The binder covers a mostly helical surface of a DUF1956 domain-containing protein from Phyllobacteriaceae. Aliphatic and aromatic side chains make up much of this surface, with charged and polar groups among them. The starting binder, a 68-residue minibinder, lays its long first helix across the site, and its second helix adds further contacts.

Target sequence: MALETMANFVMSRPEMLSIVQFILREMAHPTSTLDRIYTGVVEPVHRHLCQLWETATGEPAEEDTTRITVFTLIGQVPYFRIGREVVMRRMNWQAIGPRESALTTAAVINNLDAMLRQRASDCP

Starting binder sequence: MSDDDRDRHRRRLRIELALGYFQILAPFIEALLPELPPDPDGAAPRALLERELPVMRRPIRRLARMAR

Structure prediction before any mutation:
């Protein structure tokens, strides 16, 4: 539900195109804007998610593999906006609306659940 | 850790992931708005983003309460 709402906003809303283009520009040519947003929001949010990962799995929050894993969780949804033209062609989708974002969200949730189940099996 | 505890952590993580997306997007939208050109009459990206920012903040507040 919450993740579905976020995914639909990112993947489907036409005004997000301007935001995605801005983000990509900042990544390619960083300015003080990126520095401010990274320090003020991106780093604390990513660090918080890593702590939640540790609570759920026992894996240390600051390990490289944990930090990378959390980046992959964050990246799964934005890919469908950035790569929208490839996704639409490969899937034969005419648009990315609520149906398409729900299918994507279900896959992302399934991936997260599988990752957590794998770690629960390895941790007695 | 019980199955109930693991389920609670999984649900919490899904909520916090969604919250994290909105928390990250909001400052990028705020930084972009002054860079957009003035909108002509009719629908345009600037006006749409200005309308969406407050709406997006409501889910952030709700999700933050749920995560506590």
């Amino acid at each position: 539900m919450a993740l579905e709402t976020m995914a639909n906003f990112v993947m489907s809303r036409p005004e997000m195109l301007s935001i995605v283009q801005f983000i990509l520009r900042e990544m390619a040519h960083p300015t003080s804007t990126l520095d401010r947003i990274y320090t003020g929001v991106v780093e604390p949010v990513h660090r918080h998610l890593c702590q939640l990962w540790e609570t759920a799995t026992g894996e240390p929050a600051e390990e490289d593999t944990t930090r990378i894993t959390v980046f992959t969780l964050i990246g799964q949804v934005p890919y469908f906006r950035i790569g929208r033209e490839v996704v639409m062609r490969r899937m034969n989708w005419q648009a990315i609306g609520p149906r398409e974002s729900a299918l994507t969200t279900a896959a992302v949730i399934n991936n997260l659940d599988a990752m957590l189940r794998q770690r629960a099996s390895d941790c007695p | 850790m019980s199955d109930d505890d693991r389920d609670r952590h999984r649900r919490r993580l899904r909520i916090e992931l969604a919250l994290g997306y909105f928390q990250i997007l909001a400052p990028f939208i705020e930084a972009l708005l002054p860079e957009l050109p003035p909108d002509p009459d009719g629908a345009a990206p600037r006006a749409l983003l200005e309308r969406e920012l407050p709406v997006m903040r409501r889910p952030i507040r709700r999700l933050a309460r749920m995560a506590r």

Every structure and binding effect below is a computational prediction, and none comes from experiment. All swaps are in the binder. Each variant is built on the running best and compared with it, beginning with the starting design.

## Variant 1: positions 21, 32 and 52

Y21V, L32R and E52A together score above the starting design and give the new running best. Binder Val21 keeps the tyrosine's packing on target Met6 and Ile74 but loses its backbone hydrogen bonds and deeper reach. Binder Arg32 still lies against target Ile19 and Phe22. At binder position 52, alanine gives up a salt bridge to target Arg13 but removes a negative charge beside target Glu15. That relief may help, though no swap is isolated.

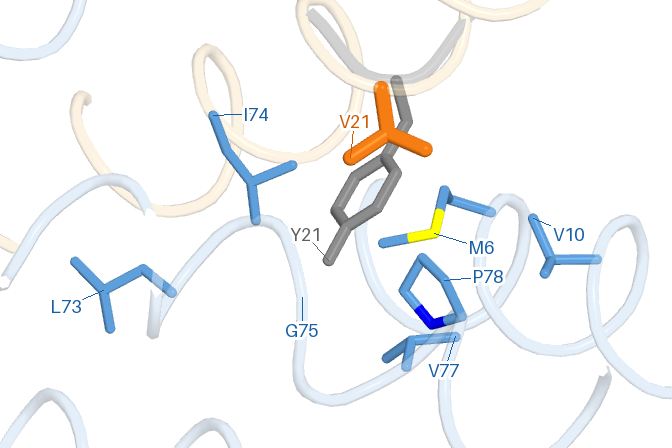
Y21V near target Met6, Ile74 and Pro78, with the old side chain gray, the new one orange and target residues blue. Dashes in these pictures mark polar contacts in a single prediction; some don't hold up in repeat predictions, and the text doesn't count them.

## Variant 2: positions 12, 18 and 31

R12K, A18R and A31L are predicted to be severely damaging. Binder Lys12 and Leu31 keep their predecessors' partners, target Leu52 and Phe22. Binder Ala18 sits against target Ala2 and Leu3, whereas arginine there forms a salt bridge with target Glu4, and the binder shifts. The long side chain probably cannot fit in the alanine's place.

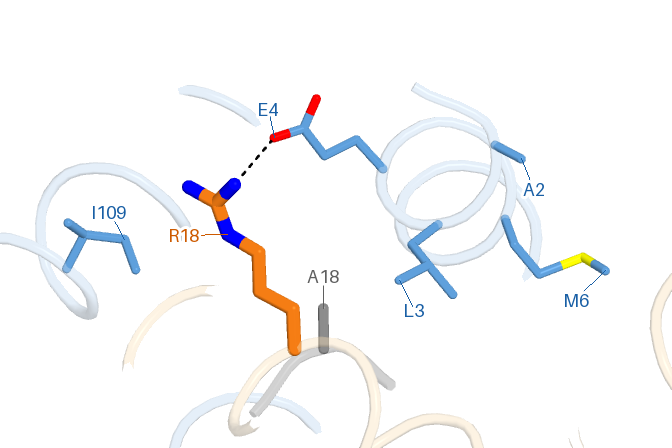
A18R beside target Ala2, Leu3 and Glu4.

## Variant 3: positions 28 and 29

With F28V and I29V, the design scores far below the running best, and no reliable binding arrangement emerges. Binder Phe28 spans target Phe22, Ile23, Leu34 and Ile37, while binder Ile29 touches target Ile19. Both swaps remove hydrophobic bulk, and losing the ring is plausibly the greater cost.

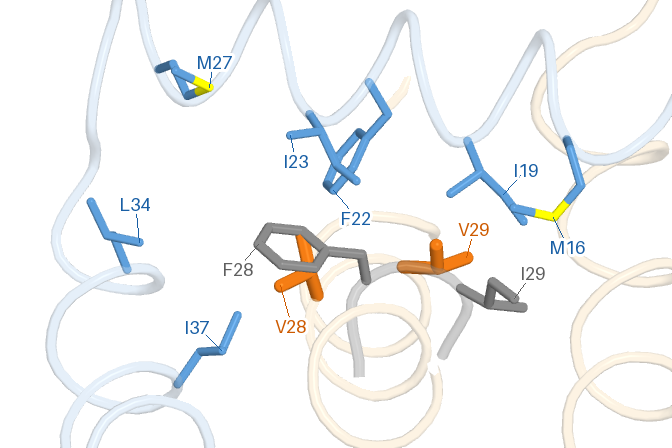
F28V and I29V among target Ile19, Phe22, Ile23, Leu34 and Ile37.

## Variant 4: positions 9 and 55

H9N and V55E are predicted to stabilize the complex, and both enter the running best. Binder Asn9 retains contact with target Ala56 but leaves Thr55. Where valine had no lasting partner, binder Glu55 forms a salt bridge with target Arg13, although it also lies near target Glu15. Binder Arg32 gains a hydrogen bond to target Ser18, and binder Glu35 pairs with target Arg25. These polar links may account for the gain.

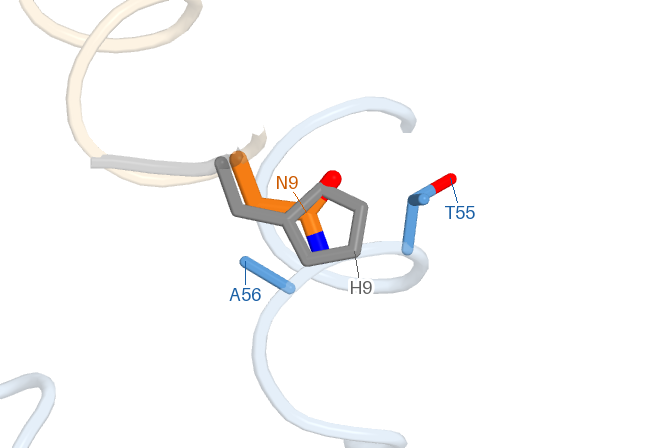
H9N next to target Thr55 and Ala56.

## Variant 5: positions 28 and 52

F28Q with A52R is predicted to destabilize the complex greatly, leaving the binder's placement uncertain. Glutamine brings a polar amide to the hydrophobic patch that binder Phe28 covers. Arginine replaces a small residue next to target Glu15, and any attraction there apparently fails to compensate.

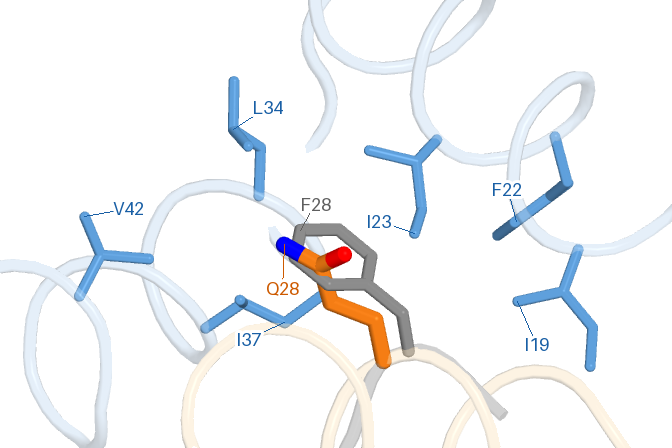
F28Q facing target Phe22, Ile23 and Ile37.

## Variant 6: positions 16, 23 and 24

The combination of E16L, Q23W and I24W scores far below the running best. No dependable model of the complex results. Leucine cannot make binder Glu16's hydrogen bond to target His48. The tryptophans replace smaller residues resting on target Val45 and, for position 24, Val42, so crowding is a likely problem.

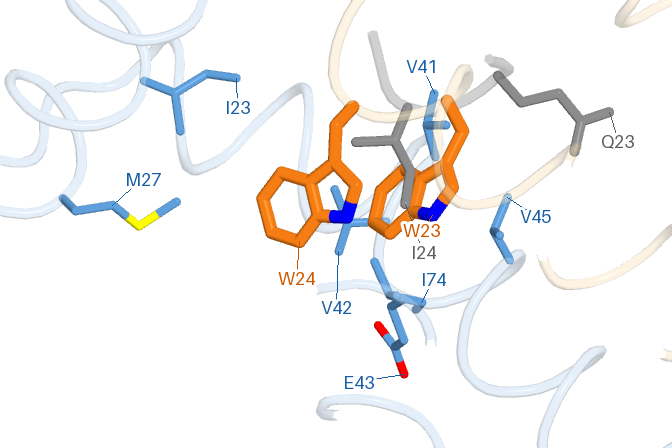
Q23W and I24W, overlaid on the earlier design's pose, near target Val41, Val42 and Val45.

## Variant 7: positions 13 and 25

A large loss is predicted for L13I and L25K, and the binder finds no convincing position. Binder Leu13 contacts target Leu52 and Leu116, and isoleucine's branching near the backbone may fit them poorly. Lysine puts a charge where binder Leu25 meets target Met16. Either could be damaging.

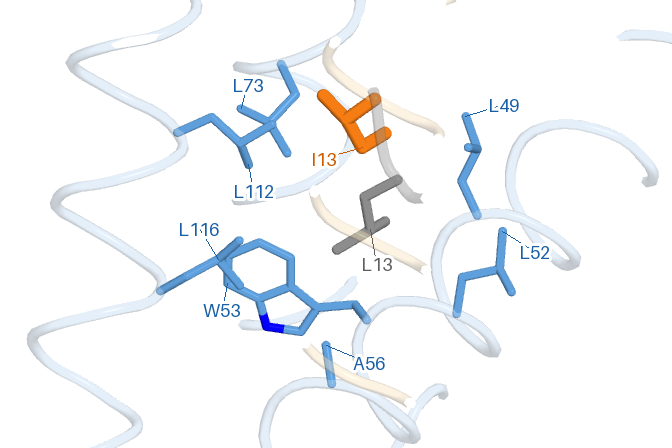
L13I, overlaid on the earlier design's pose, near target Leu52, Trp53 and Leu116.

## Variant 8: positions 18 and 22

A18P and F22A are predicted to be highly damaging. Binder Phe22 covers target Thr5, Met6 and Phe9, but alanine there holds no stable contact. Binder Pro18 meets target Glu4 instead of Ala2 and Leu3, and the binder moves. Proline also lacks the backbone NH that a helix needs, so both shape and packing may suffer.

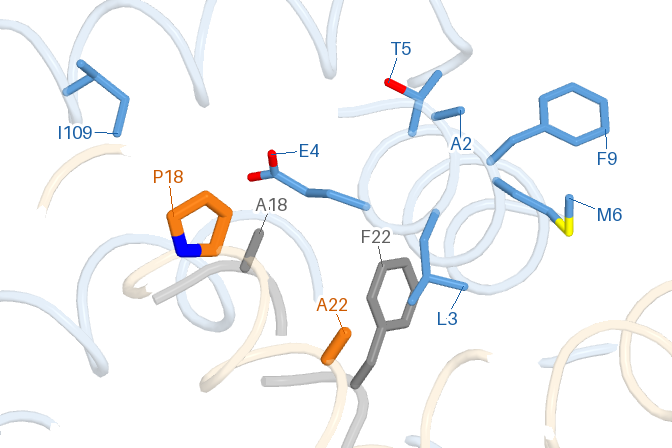
A18P and F22A opposite target Ala2, Leu3, Glu4, Met6 and Phe9.

## Variant 9: positions 18, 28 and 29

A18G, F28Y and I29L score far below the running best, with no trustworthy docking geometry. Glycine removes the methyl group facing target Ala2 and Leu3 and favors helices less. Tyrosine adds a hydroxyl near target Phe22, Ile23 and Ile37, and leucine reshapes the contact with target Ile19. These modest changes cannot be judged separately.

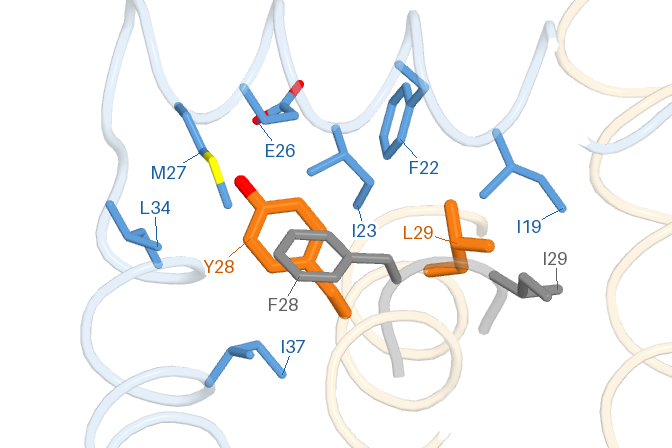
F28Y and I29L near target Ile19, Phe22, Ile23 and Ile37.

## Variant 10: positions 17, 18 and 29

Strong destabilization is predicted for L17M, A18V and I29K, which leave the binding mode unresolved. Methionine alters the fit of binder Leu17 against target Leu3, Leu73 and Ile74, and lysine brings charge toward target Ile19. Valine may be too bulky at binder position 18, where every replacement so far has accompanied a large drop.

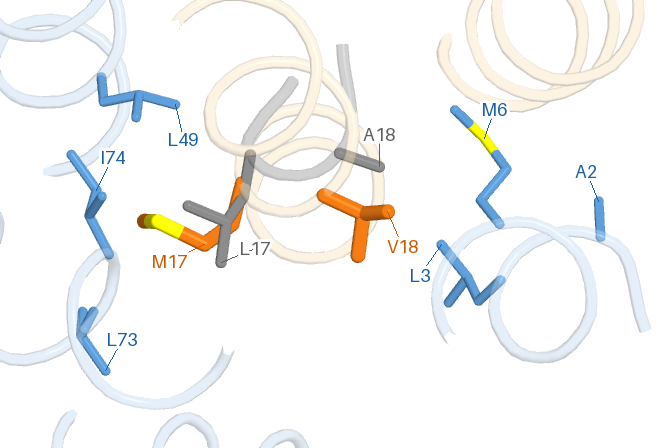
L17M and A18V against target Ala2, Leu3, Leu73 and Ile74.

## Variant 11: positions 29 and 59

I29T and P59N are predicted to be advantageous and are carried into the running best. Binder Thr29 preserves the contact with target Ile19, so a large hydrophobe appears unnecessary here. Binder Asn59 only grazes target Thr5 and Phe9. The contacts do not explain the gain, though removing a proline may steady the binder's second helix.

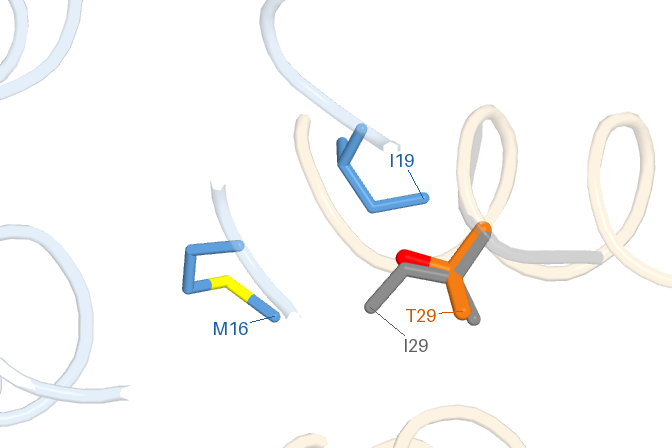
I29T beside target Met16 and Ile19.

## Variant 12: positions 10, 22 and 24

R10E, F22E and I24T score far below the running best and yield no credible pose. Reversing the charge of binder Arg10 replaces its salt bridge to target Asp113 with likely repulsion. The other swaps put polar groups where the binder covers target Met6, Phe9, Val42 and Val45, which probably adds to the cost.

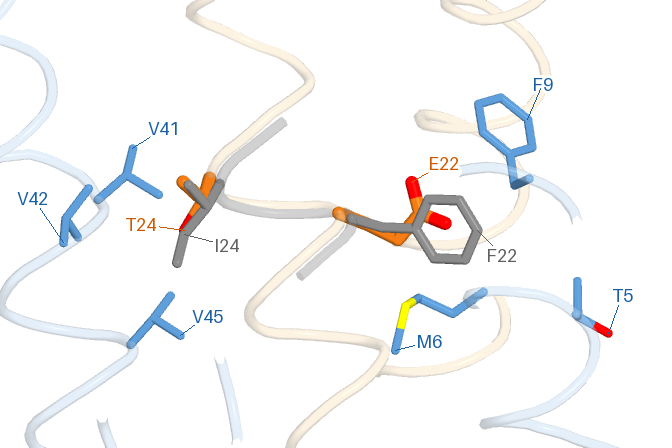
F22E and I24T, overlaid on the earlier design's pose, near target Met6, Phe9, Val42 and Val45.

## Variant 13: positions 13, 45 and 48

L13F, P45E and L48G are predicted to be tolerated, scoring about level with the running best, and are not kept. Binder Phe13 reaches target Leu49, Trp53, Leu73 and Leu112 as well as Leu52. Binder Glu45 gains a hydrogen bond to target Ser18 as binder Arg32 loses its own, and binder Gly48 scarcely reaches target Glu15. The added packing brings no net benefit in this combination.

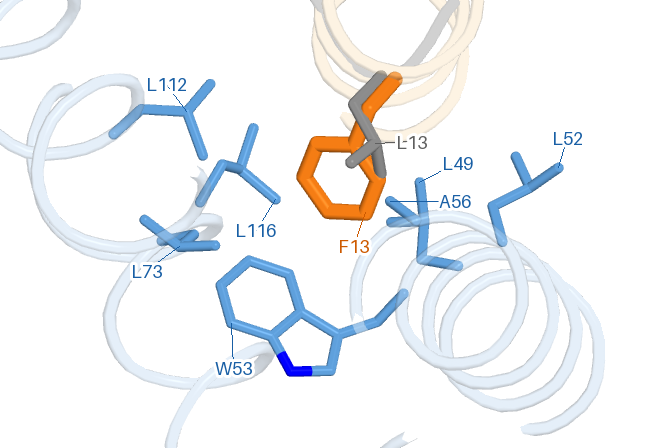
L13F among target Leu49, Leu52, Trp53, Leu73 and Leu112.

## Variant 14: positions 1, 16 and 48

M1P, E16S and L48G leave the prediction essentially unchanged, so the running best stands. Binder Ser16 loses the hydrogen bond to target His48 and only brushes Leu49 and Leu52. Faint contacts at the binder's first residue disappear, and its position 48 again withdraws from target Glu15. The His48 bond appears dispensable, which points suspicion in variant 6 toward the tryptophans.

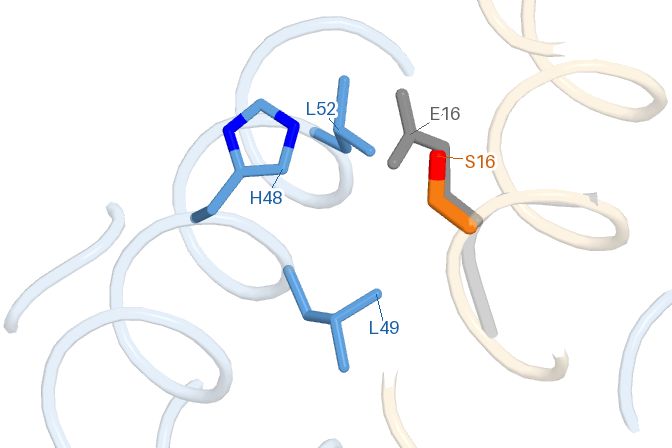
E16S near target His48, Leu49 and Leu52.

## Variant 15: positions 10, 16 and 48

R10A, E16S and L48G are also predicted to be tolerated, without displacing the running best. Binder Ser16 and Gly48 behave as before, while binder Ala10 gives up the salt bridge to target Asp113. Losing that bridge alone is therefore unlikely to explain variant 12.

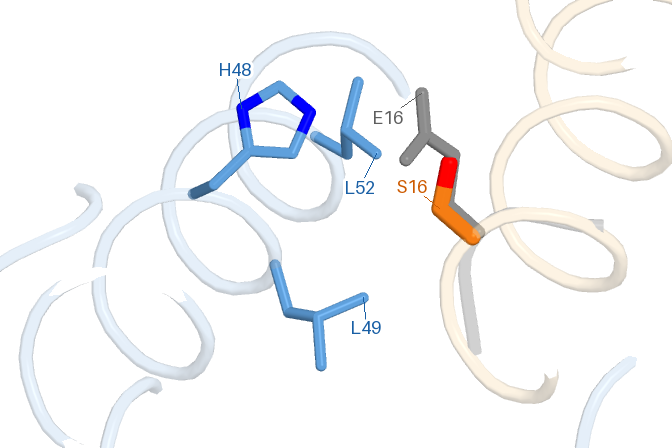
E16S opposite target His48, Leu49 and Leu52.

## Variant 16: positions 27 and 44

P27A with A44E scores about the same as the running best and is set aside. Binder Ala27 keeps the proline's contact with target Val41 but loses Ile37. Binder position 44 lies in a loop and has no persistent target partner with either side chain.

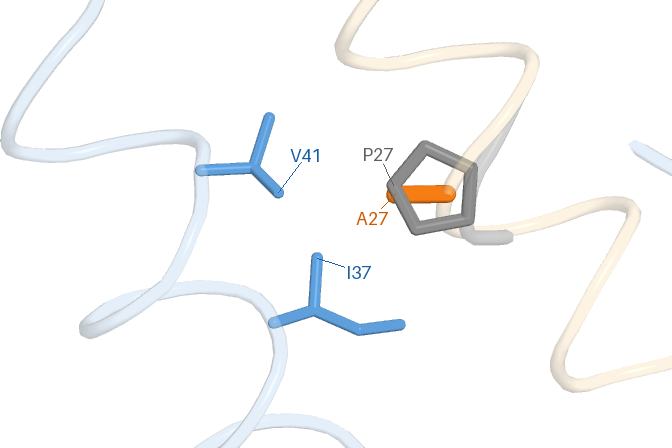
P27A beside target Ile37 and Val41.

## Variant 17: positions 27 and 48

P27A and L48G are predicted to be neutral together, and neither is retained. Binder Ala27 now touches both target Ile37 and Val41, while binder Gly48 largely leaves target Glu15. The polar links to target Ser18 and Arg25 also vanish, suggesting that they are optional.

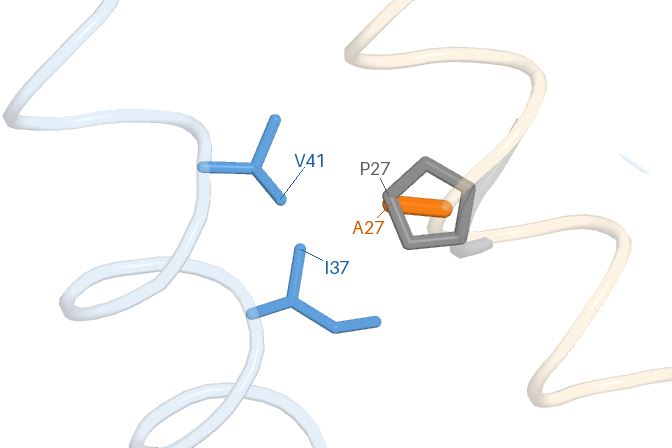
P27A facing target Ile37 and Val41.

## Variant 18: positions 27 and 63

No appreciable change is predicted for P27A and L63F, so the running best remains. Binder Ala27 again substitutes for proline against target Ile37 and Val41. Binder Phe63 extends the leucine's contact with target Ala2 to Thr5, without evident benefit.

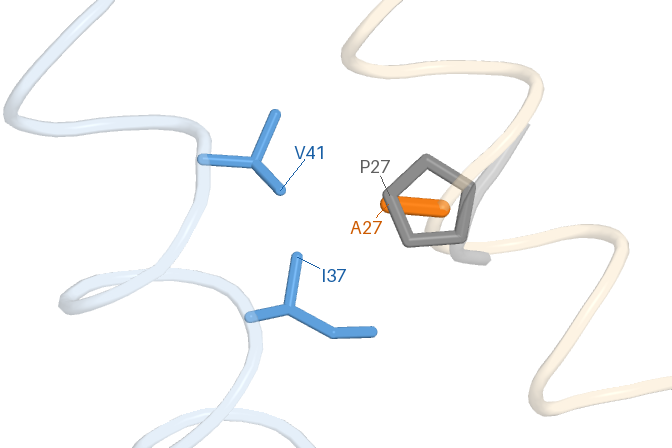
P27A next to target Ile37 and Val41.

## Variant 19: positions 14, 15 and 63

R14L, I15L and L63P score below the running best and are dropped. Binder Leu14 trades a salt bridge to target Asp113 and contact with Leu3 for packing on Leu112. Binder Leu15 keeps little contact with target Ala2, and binder Pro63 loses it while possibly disturbing its own helix. Any of these could contribute.

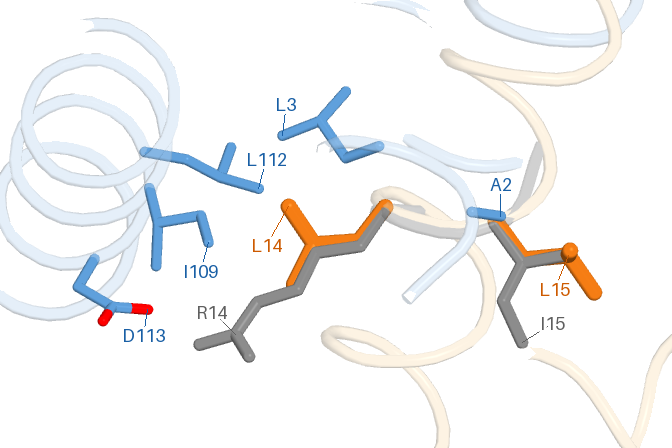
R14L and I15L near target Ala2, Leu3, Leu112 and Asp113.

## What the target wants

The overall best is variant 11, which carries H9N, Y21V, I29T, L32R, E52A, V55E and P59N. It scores far above the starting design and has a confidently predicted interface.

Final binder sequence: MSDDDRDRNRRRLRIELALGVFQILAPFTEARLPELPPDPDGAAPRALLERALPEMRRNIRRLARMAR

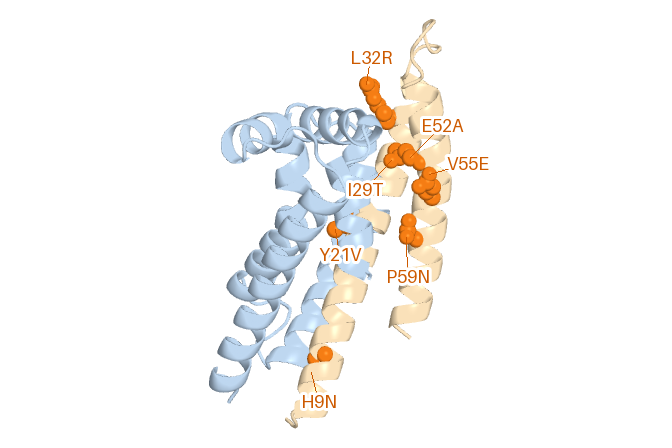
The final complex, with the target pale blue, the binder pale orange and side chains that differ from the start as orange spheres.

Because swaps always came in groups, preferences at single positions are inferences. The predictions favor a hydrophobic face along the binder's first helix. Binder Phe22 covers target Met6 and Phe9, and binder Phe28 covers target Phe22, Ile23, Leu34 and Ile37. Binder Leu17 and Ile24 supply aliphatic packing, and Ala18 fits closely against the start of the target chain. Binder position 13 accepts leucine or phenylalanine, while valine suffices at 21 and threonine at 29.

Around this face, the predictions favor complementary charges: binder Arg14 by target Asp113, binder Glu55 by target Arg13, and a small neutral residue at binder position 52 beside target Glu15. Binder positions 10, 16, 27 and 48 tolerate smaller side chains.

The changes to avoid are replacing binder Ala18, Phe22 or Phe28, crowding positions 23 and 24, and putting charge on the hydrophobic face. Proline introduced into the helices appears only in variants predicted to bind less well.